# Side-chain substitutions in a nanobody directed at a DUF985 protein

The target was a DUF985 domain-containing protein from Corallococcus.

Target sequence: MVEELVRRLDLKPHPEGGYYRETYRAAFQVQTLRGRRSAGTAIYYLLQRGEFSAWHRVVGADELWLFHDGEPMALHLVHEDGRLESPVLGRDVTQGHQPQVLVPAGVLQAAEPLGAYTLVGCTVSPGFEFADFELPEAEAMVARHPAHEALLRRFAKAGPR

Starting nanobody, numbered sequentially rather than by an antibody scheme: QVQLVESGGGLVQPGGSLRLSCAASGFSFSSRMMGWYRQAPGKQRELVARFISSGRTEYADSVKGRFTISGDNAKNTVYLQMNSLKPEDTAVYYCNAIELLGGHPSLYKDYWGQGTQVTVSS

Co-folded model of the target and the binder:
Amino acid sequence: MVEELVRRLDLKPHPEGGYYRETYRAAFQVQTLRGRRSAGTAIYYLLQRGEFSAWHRVVGADELWLFHDGEPMALHLVHEDGRLESPVLGRDVTQGHQPQVLVPAGVLQAAEPLGAYTLVGCTVSPGFEFADFELPEAEAMVARHPAHEALLRRFAKAGPR
Amino acid sequence: QVQLVESGGGLVQPGGSLRLSCAASGFSFSSRMMGWYRQAPGKQRELVARFISSGRTEYADSVKGRFTISGDNAKNTVYLQMNSLKPEDTAVYYCNAIELLGGHPSLYKDYWGQGTQVTVSS
Repeated sequence: MVEELVRRLDLKPHPEGGYYRETYRAAFQVQTLRGRRSAGTAIYYLLQRGEFSAWHRVVGADELWLFHDGEPMALHLVHEDGRLESPVLGRDVTQGHQPQVLVPAGVLQAAEPLGAYTLVGCTVSPGFEFADFELPEAEAMVARHPAHEALLRRFAKAGPR
Repeated sequence: QVQLVESGGGLVQPGGSLRLSCAASGFSFSSRMMGWYRQAPGKQRELVARFISSGRTEYADSVKGRFTISGDNAKNTVYLQMNSLKPEDTAVYYCNAIELLGGHPSLYKDYWGQGTQVTVSS
């Protein structure tokens, strides 16, 4: 199934695992408090068992994660005040899964599939630029949010040993 | 192919200074996507100094006031000025760069240089 999705959706391999493709970058731009930005961007994103989206945050823009196919995905959010949420992104609303999840600007996020694979869409509004990307170190996150140390370390950006 | 080449390491007495350089080639990087880490024998690699996306710099507490990161985007190069060096600064210093692969923050690849040895000994 994954091989077919990759082929049919023209997904590119990510060097660190998973597959992706940018599907939308609006030609229309808007002025924001952080400068000019595309009105929005979107991707396909596919993660397989054992792969994860490492902790990061987007400043000045909101993100939607949209379930498309496969098994459910755990999406972990740590808000600036330290509150943790872990919604399950998935198709089956009757099991409490959410077909889309909002990640507000400034919120730390990480994600992992709960089964063999998950295909999602991710949108960023206003559109994603490097200036809005933060990839914090594990020790900094733990110092800020010590109550969540185990989870923060589990999905922290890996560096070479 | 992407390469990060560190230079400027060496042996220096306590209180001395060194300036490290890291040049990126094979892909055009902004200096704002680069930083320095170090690893002492038997220890995990730790952040020393880096640019963050806002354009600000971030330093390990142990080097604040002594080390300064700077960059030259035209040369795809980042520097680490290390002053008032101490024996505990002895380590292999690694340059790191992040390449964004698409329009989403989860879509990145990091690159590491081979490292340059800094030894501070009396």

All structures and binding outcomes described here were computed predictions, not measurements.

## The CDR3 loop and its neighbours

With R32N+G103N, the binder was predicted to hold the target about as tightly as before, so the starting design was retained. In CDR1, Arg32 had only grazed target Phe130, and Asn32 made no lasting contact. In CDR3, Asn103 stayed at the margin of target Glu22, Arg25 and Phe128, much as glycine had. Binder Lys109 also lost its salt bridge to target Glu16, at no evident net cost.

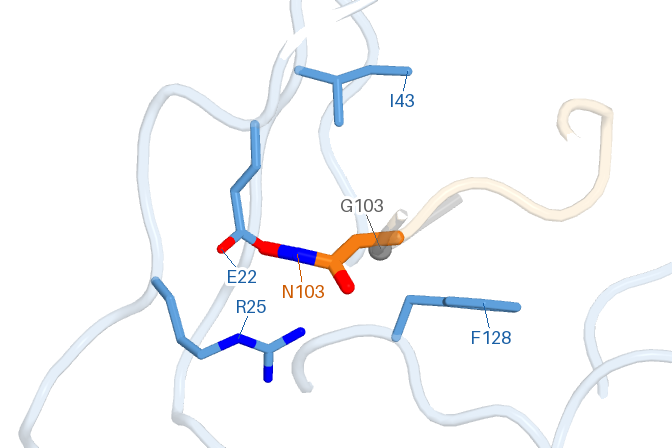
G103N, with the old residue in gray, the new one in orange, and target Glu22, Arg25, Ile43 and Phe128 in blue. Here and below, any dashes link polar atoms that lie close in one sampled model; the text counts only contacts that most of the models share.

With I98F+H104R+Y108E in place, modelled engagement was far worse than for the starting design. Binder Ile98 and Tyr108 had rested against target Leu135, while His104 lay against target Ile43 and Cys122 and hydrogen-bonded to Glu63. The candidate could not be placed reliably. New charges may have suited these largely nonpolar surroundings poorly, but no mutation could be singled out.

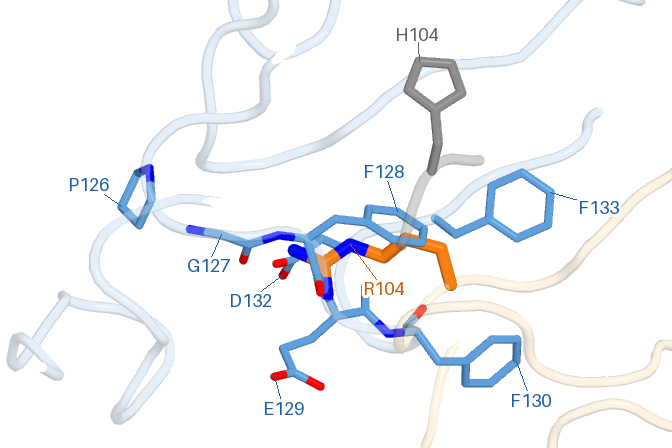
H104R, laid onto the earlier design's pose, with target Phe128, Glu129, Phe130, Asp132 and Phe133.

The S53R+S54D+P105K candidate was predicted to reduce affinity, and its position on the target was uncertain. Binder Ser53, in CDR2, had hydrogen-bonded to the backbone of target Ala131 and Phe133, whereas Ser54 was peripheral. Binder Pro105 had nestled among target His56, Val58, Phe128 and Phe133. Long, charged side chains were plausibly poor substitutes for compact residues in close contact.

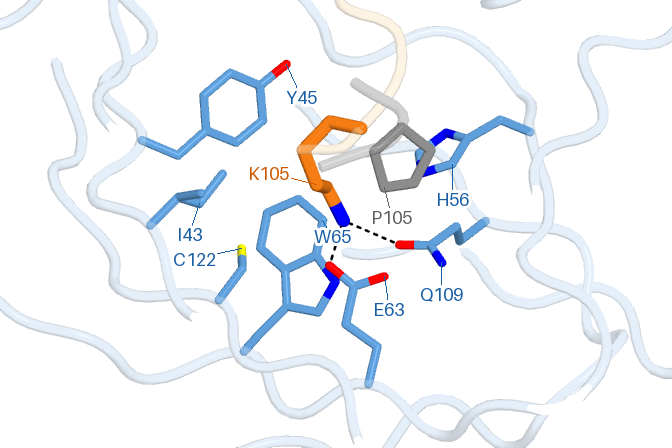
P105K with target Ile43, Tyr45, His56, Glu63 and Trp65.

Under G103V+L107Y+Y108N, the computed interaction was strongly disfavoured. Binder Leu107 had fitted against target His14, Tyr20 and Tyr45, and binder Tyr108 against Leu135. Crowding at 103 or 107, or loss of the ring at 108, could have been responsible, but no dependable binding mode emerged to distinguish them.

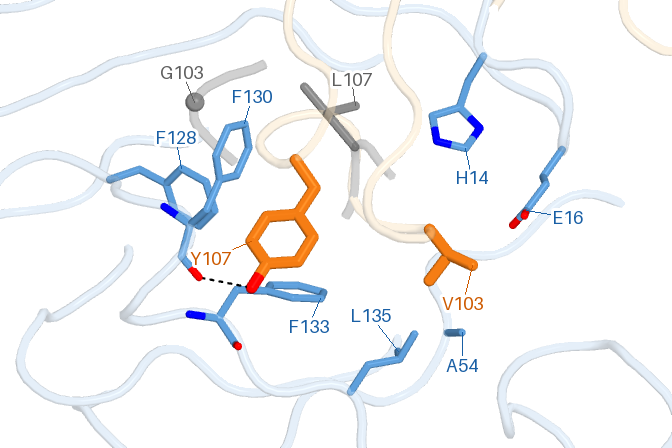
L107Y and G103V with target His14, Glu16, Phe128, Phe130 and Phe133.

S54I+P105L was likely a large setback, and it too was discarded. Its new contacts could not be established. Because binder Ser54 had merely brushed target Ala131, suspicion fell on the well-packed Pro105, whose ring may also have shaped the loop. Positions 54 and 105 had changed together both times, however, so their effects were not separable.

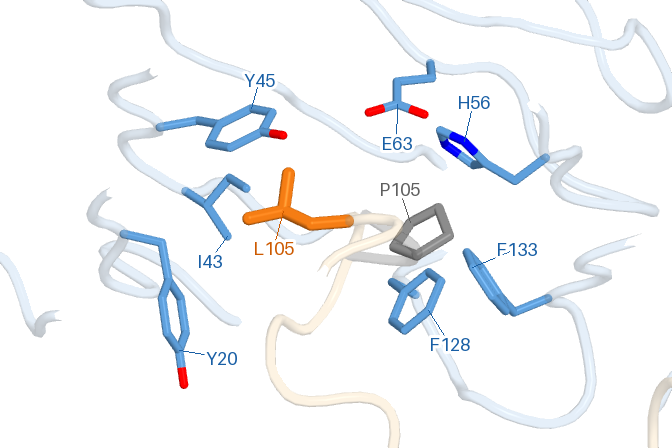
P105L with target Tyr20, Ile43, Tyr45, His56, Phe128 and Phe133.

## CDR3 between target His14 and Leu135

With L101F, the binder appeared in the model to bind more tightly, and this became the best design so far. Like the leucine, Phe101 lay against target His14 and Pro15, although a backbone hydrogen bond to target Tyr20 disappeared. A flat aromatic face probably matched the histidine and proline rings better than a branched side chain did.

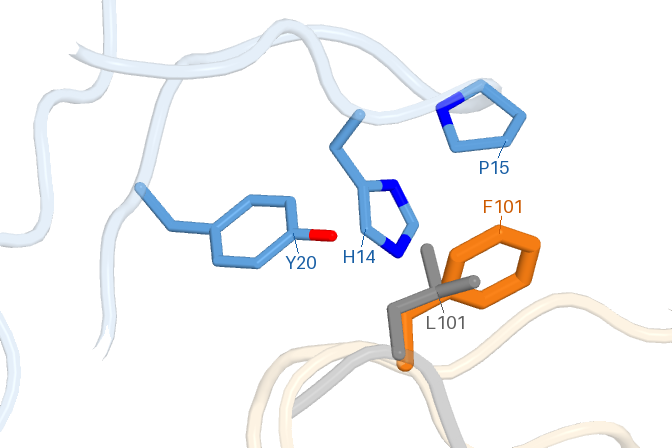
L101F with target His14, Pro15 and Tyr20.

With L100F+D110L added, predicted engagement surpassed that of the best design so far, and both mutations were kept. Phe100 met the same target cluster as Leu100, comprising Phe128, Phe130 and Phe133, but offered ring-to-ring packing. Leu110 exchanged the aspartate's salt bridge to target Lys157 for nonpolar contact with Leu135 and Lys157. Binder Phe101 also reached target Tyr20, while framework Tyr37 and Leu47 parted from target Glu137. Either mutation could have supplied the gain.

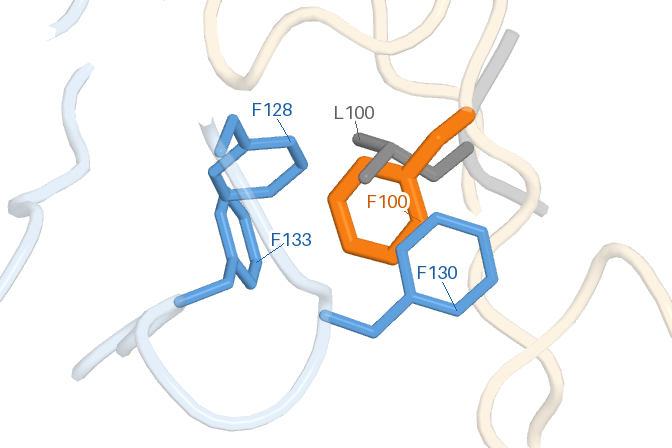
L100F with target Phe128, Phe130 and Phe133.

Y108L was an affinity-reducing change in the prediction and was not retained. By this stage, binder Tyr108 hydrogen-bonded to the backbone of target Trp55 and lay among His56, Phe133, Leu135 and Lys157. Leucine kept the packing against Phe133 and Lys157 but lost Trp55, His56 and Leu135. It seemingly filled the site less completely, and new hydrogen bonds elsewhere in CDR3 did not compensate.

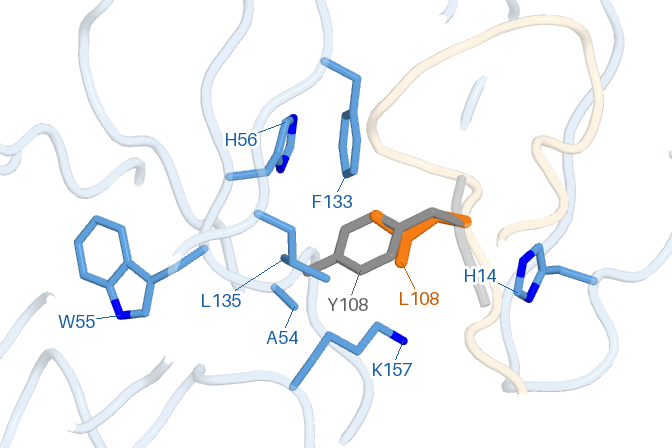
Y108L with target Trp55, His56, Phe133, Leu135 and Lys157.

Under L107I+Y108Q+L110V, binding was expected to be heavily disfavoured. The mutations removed the ring at 108 and put β-branched residues in place of two leucines, which had contacted the target around Tyr20 and Tyr45 (Leu107) and at Leu135 and Lys157 (Leu110). Poorer hydrophobic packing was a reasonable explanation, although the modelled complex was too uncertain to confirm it.

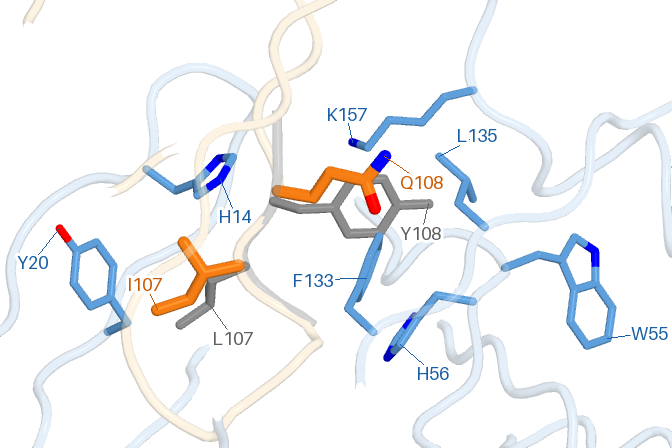
Y108Q and L107I, laid onto the earlier design's pose, with target His14, Tyr20, His56, Phe133 and Leu135.

R32F+Y108F was likely an improvement and became the best design so far. Phe108 gave up the hydrogen bond to target Trp55 but preserved packing against His56, Phe133, Leu135 and Lys157, and its backbone hydrogen bond moved from target Lys157 to His14. Together with Y108L, this suggested that the ring mattered more than the hydroxyl. Binder Phe32 only skimmed target Phe130, though it may have contributed.

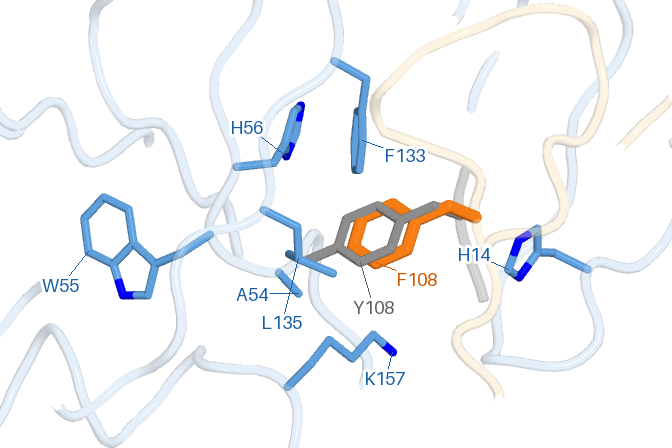
Y108F with target His14, Trp55, His56, Phe133, Leu135 and Lys157.

## The surface around target Phe130 and Ala131

With M33L+E58K, the binder was predicted to bind far less tightly. Binder Met33 had leaned on target Phe130 and Phe133, and Glu58 had lightly touched Ala131, but neither replacement held a stable contact. The nanobody shifted, and its Arg50 lost a hydrogen bond to the backbone of target Ala131. Which mutation caused the movement was unclear.

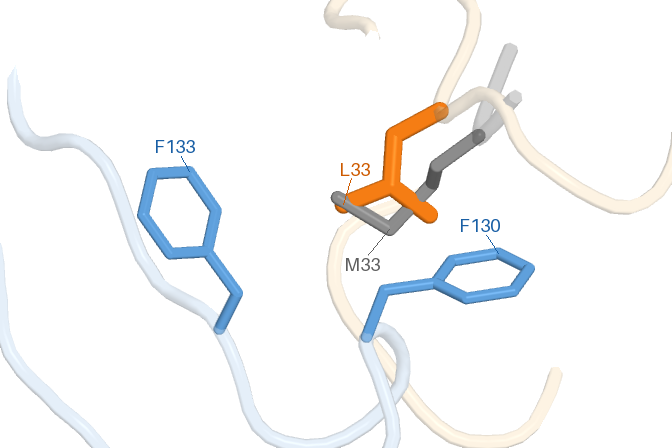
M33L with target Phe130 and Phe133.

With S31D+M33L in place, the target was engaged in the model about as well as by the best design so far, which was kept. Binder position 31 remained at the fringe of target Phe130, and Leu33 made only glancing contact where methionine had packed. Losing Met33 was therefore unlikely to explain the preceding decline by itself.

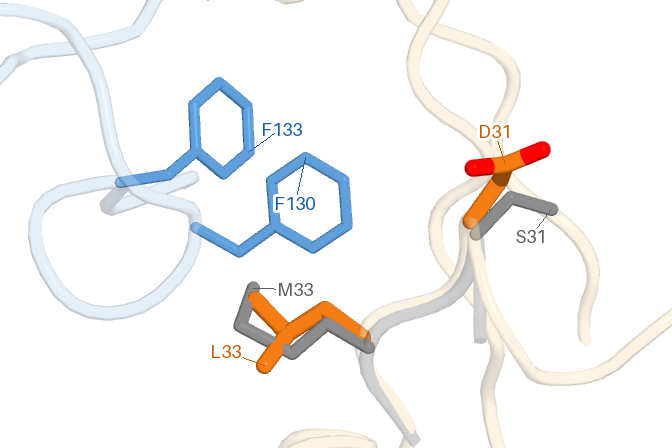
M33L and S31D with target Phe130 and Phe133.

The F100L+F101L+K109Q candidate sharply reduced predicted affinity. On returning to leucine, binder position 100 lost target Phe133 and position 101 lost target Tyr20. Gln109 stayed against target Pro15 and Glu16, but a hydrogen bond replaced the lysine's salt bridge. The result was consistent with a preference for both aromatic rings, although the lost charge could have shared responsibility.

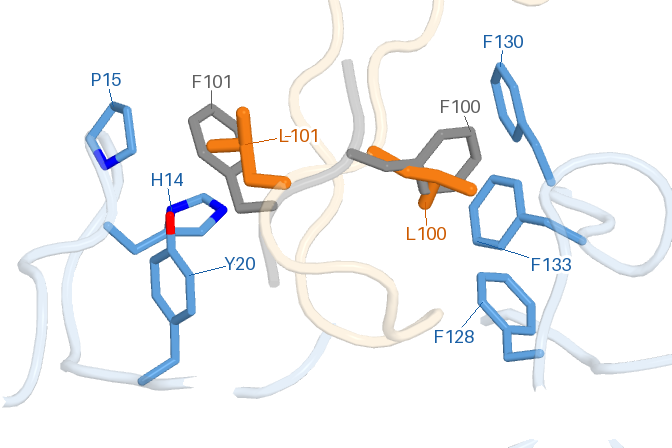
F101L and F100L with target His14, Pro15, Tyr20, Phe128, Phe130 and Phe133.

Under I52V+R56D+E58K, the computed interaction was favoured, and all three CDR2 mutations were carried forward. Val52 preserved the isoleucine's contacts with target Phe130 and Ala131. Asp56 still touched Ala131 but removed a positive charge from beside target Arg34 and Arg37, while Lys58 formed a new salt bridge with target Glu134. Better charge matching was the probable cause, even though binder Arg50 now approached Arg34. Since E58K had fared badly alongside M33L, with Arg56 still present, its value may have depended on its neighbours.

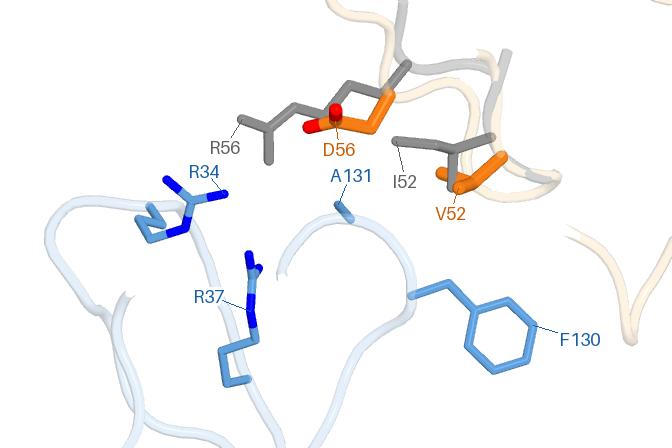
I52V and R56D with target Arg34, Arg37, Phe130 and Ala131.

## Target Tyr45 and the loop bearing Glu16

F29I+M33L+S106P was likely a major setback. Binder position 29 had no persistent contact before or after, and Leu33 packed against target Phe130 and Phe133. Pro106 extended the serine's packing on target Tyr45 to Ile43, Trp65 and Cys122, although binder Leu107 lost Ile43 and Arg50 lost its bond to Ala131. These contacts did not readily explain so large a decline. Proline may have strained CDR3, or Phe29 may have supported CDR1 internally.

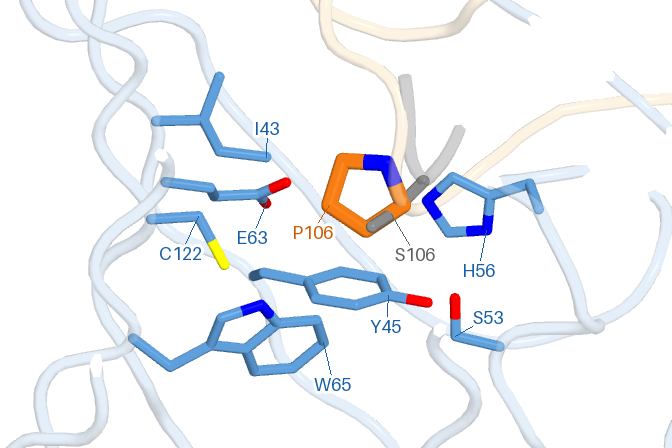
S106P with target Ile43, Tyr45, Ser53, Trp65 and Cys122.

With S30R+K109R, the binder was expected to bind about as tightly as the best design so far, and neither mutation was adopted. Binder Arg30, like the serine, scarcely reached target Phe130. Arg109 reproduced the lysine's packing against target Pro15 and Glu16 and its salt bridge to Glu16, suggesting that either cation served.

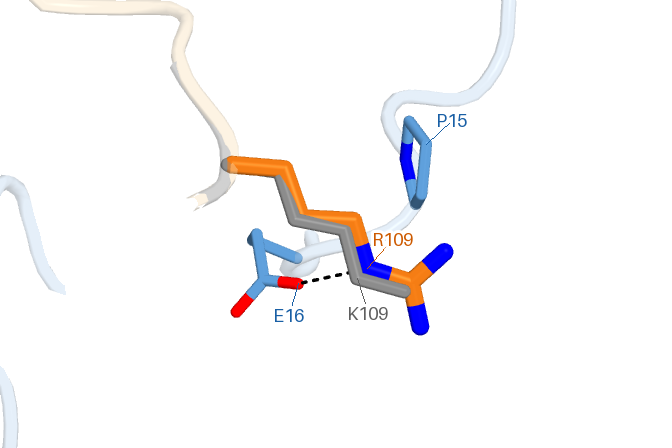
K109R with target Pro15 and Glu16.

## The interface as a whole

The best design overall carried R32F+I52V+R56D+E58K+L100F+L101F+Y108F+D110L. It was predicted to bind far better than the starting nanobody, and its interface was modelled with confidence.

Final sequence: QVQLVESGGGLVQPGGSLRLSCAASGFSFSSFMMGWYRQAPGKQRELVARFVSSGDTKYADSVKGRFTISGDNAKNTVYLQMNSLKPEDTAVYYCNAIEFFGGHPSLFKLYWGQGTQVTVSS

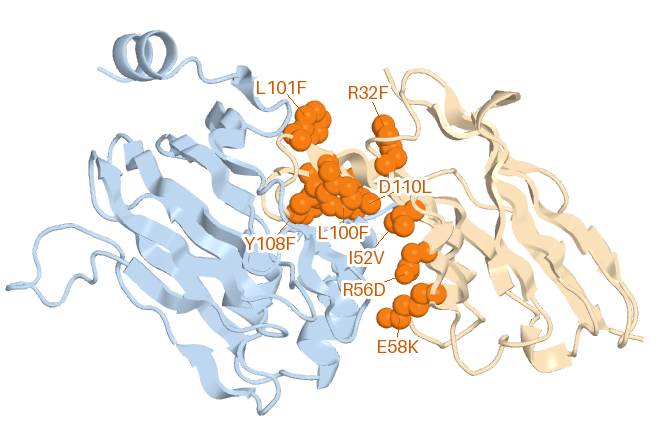
The final complex, with the target in pale blue, the binder in pale orange and side chains that differ from the start as orange spheres.

The predictions favoured an interface carried by a largely hydrophobic CDR3. Phenylalanine suited binder position 101, against target His14, Pro15 and Tyr20, and an aromatic ring suited 108, against target His56, Phe133, Leu135 and Lys157. Only these two preferences were supported by single mutations. Binder Phe100, facing the target's phenylalanine cluster, and Leu110, facing Leu135, were favoured as a pair.

Around this core, the predictions favoured complementary charges: lysine or arginine at binder position 109 opposite target Glu16, and a CDR2 combining Val52 with Asp56, in place of an arginine near target Arg34 and Arg37, and Lys58 opposite target Glu134. Binder positions 30 to 32 tolerated the substitutions tried.

Shrinking the CDR3 aromatic residues was disfavoured, as was every candidate that replaced binder His104, Pro105, Ser106 or Leu107. Those four were only ever changed alongside other residues, so their individual importance remained uncertain, but the predictions favoured leaving this segment intact against the target's strands.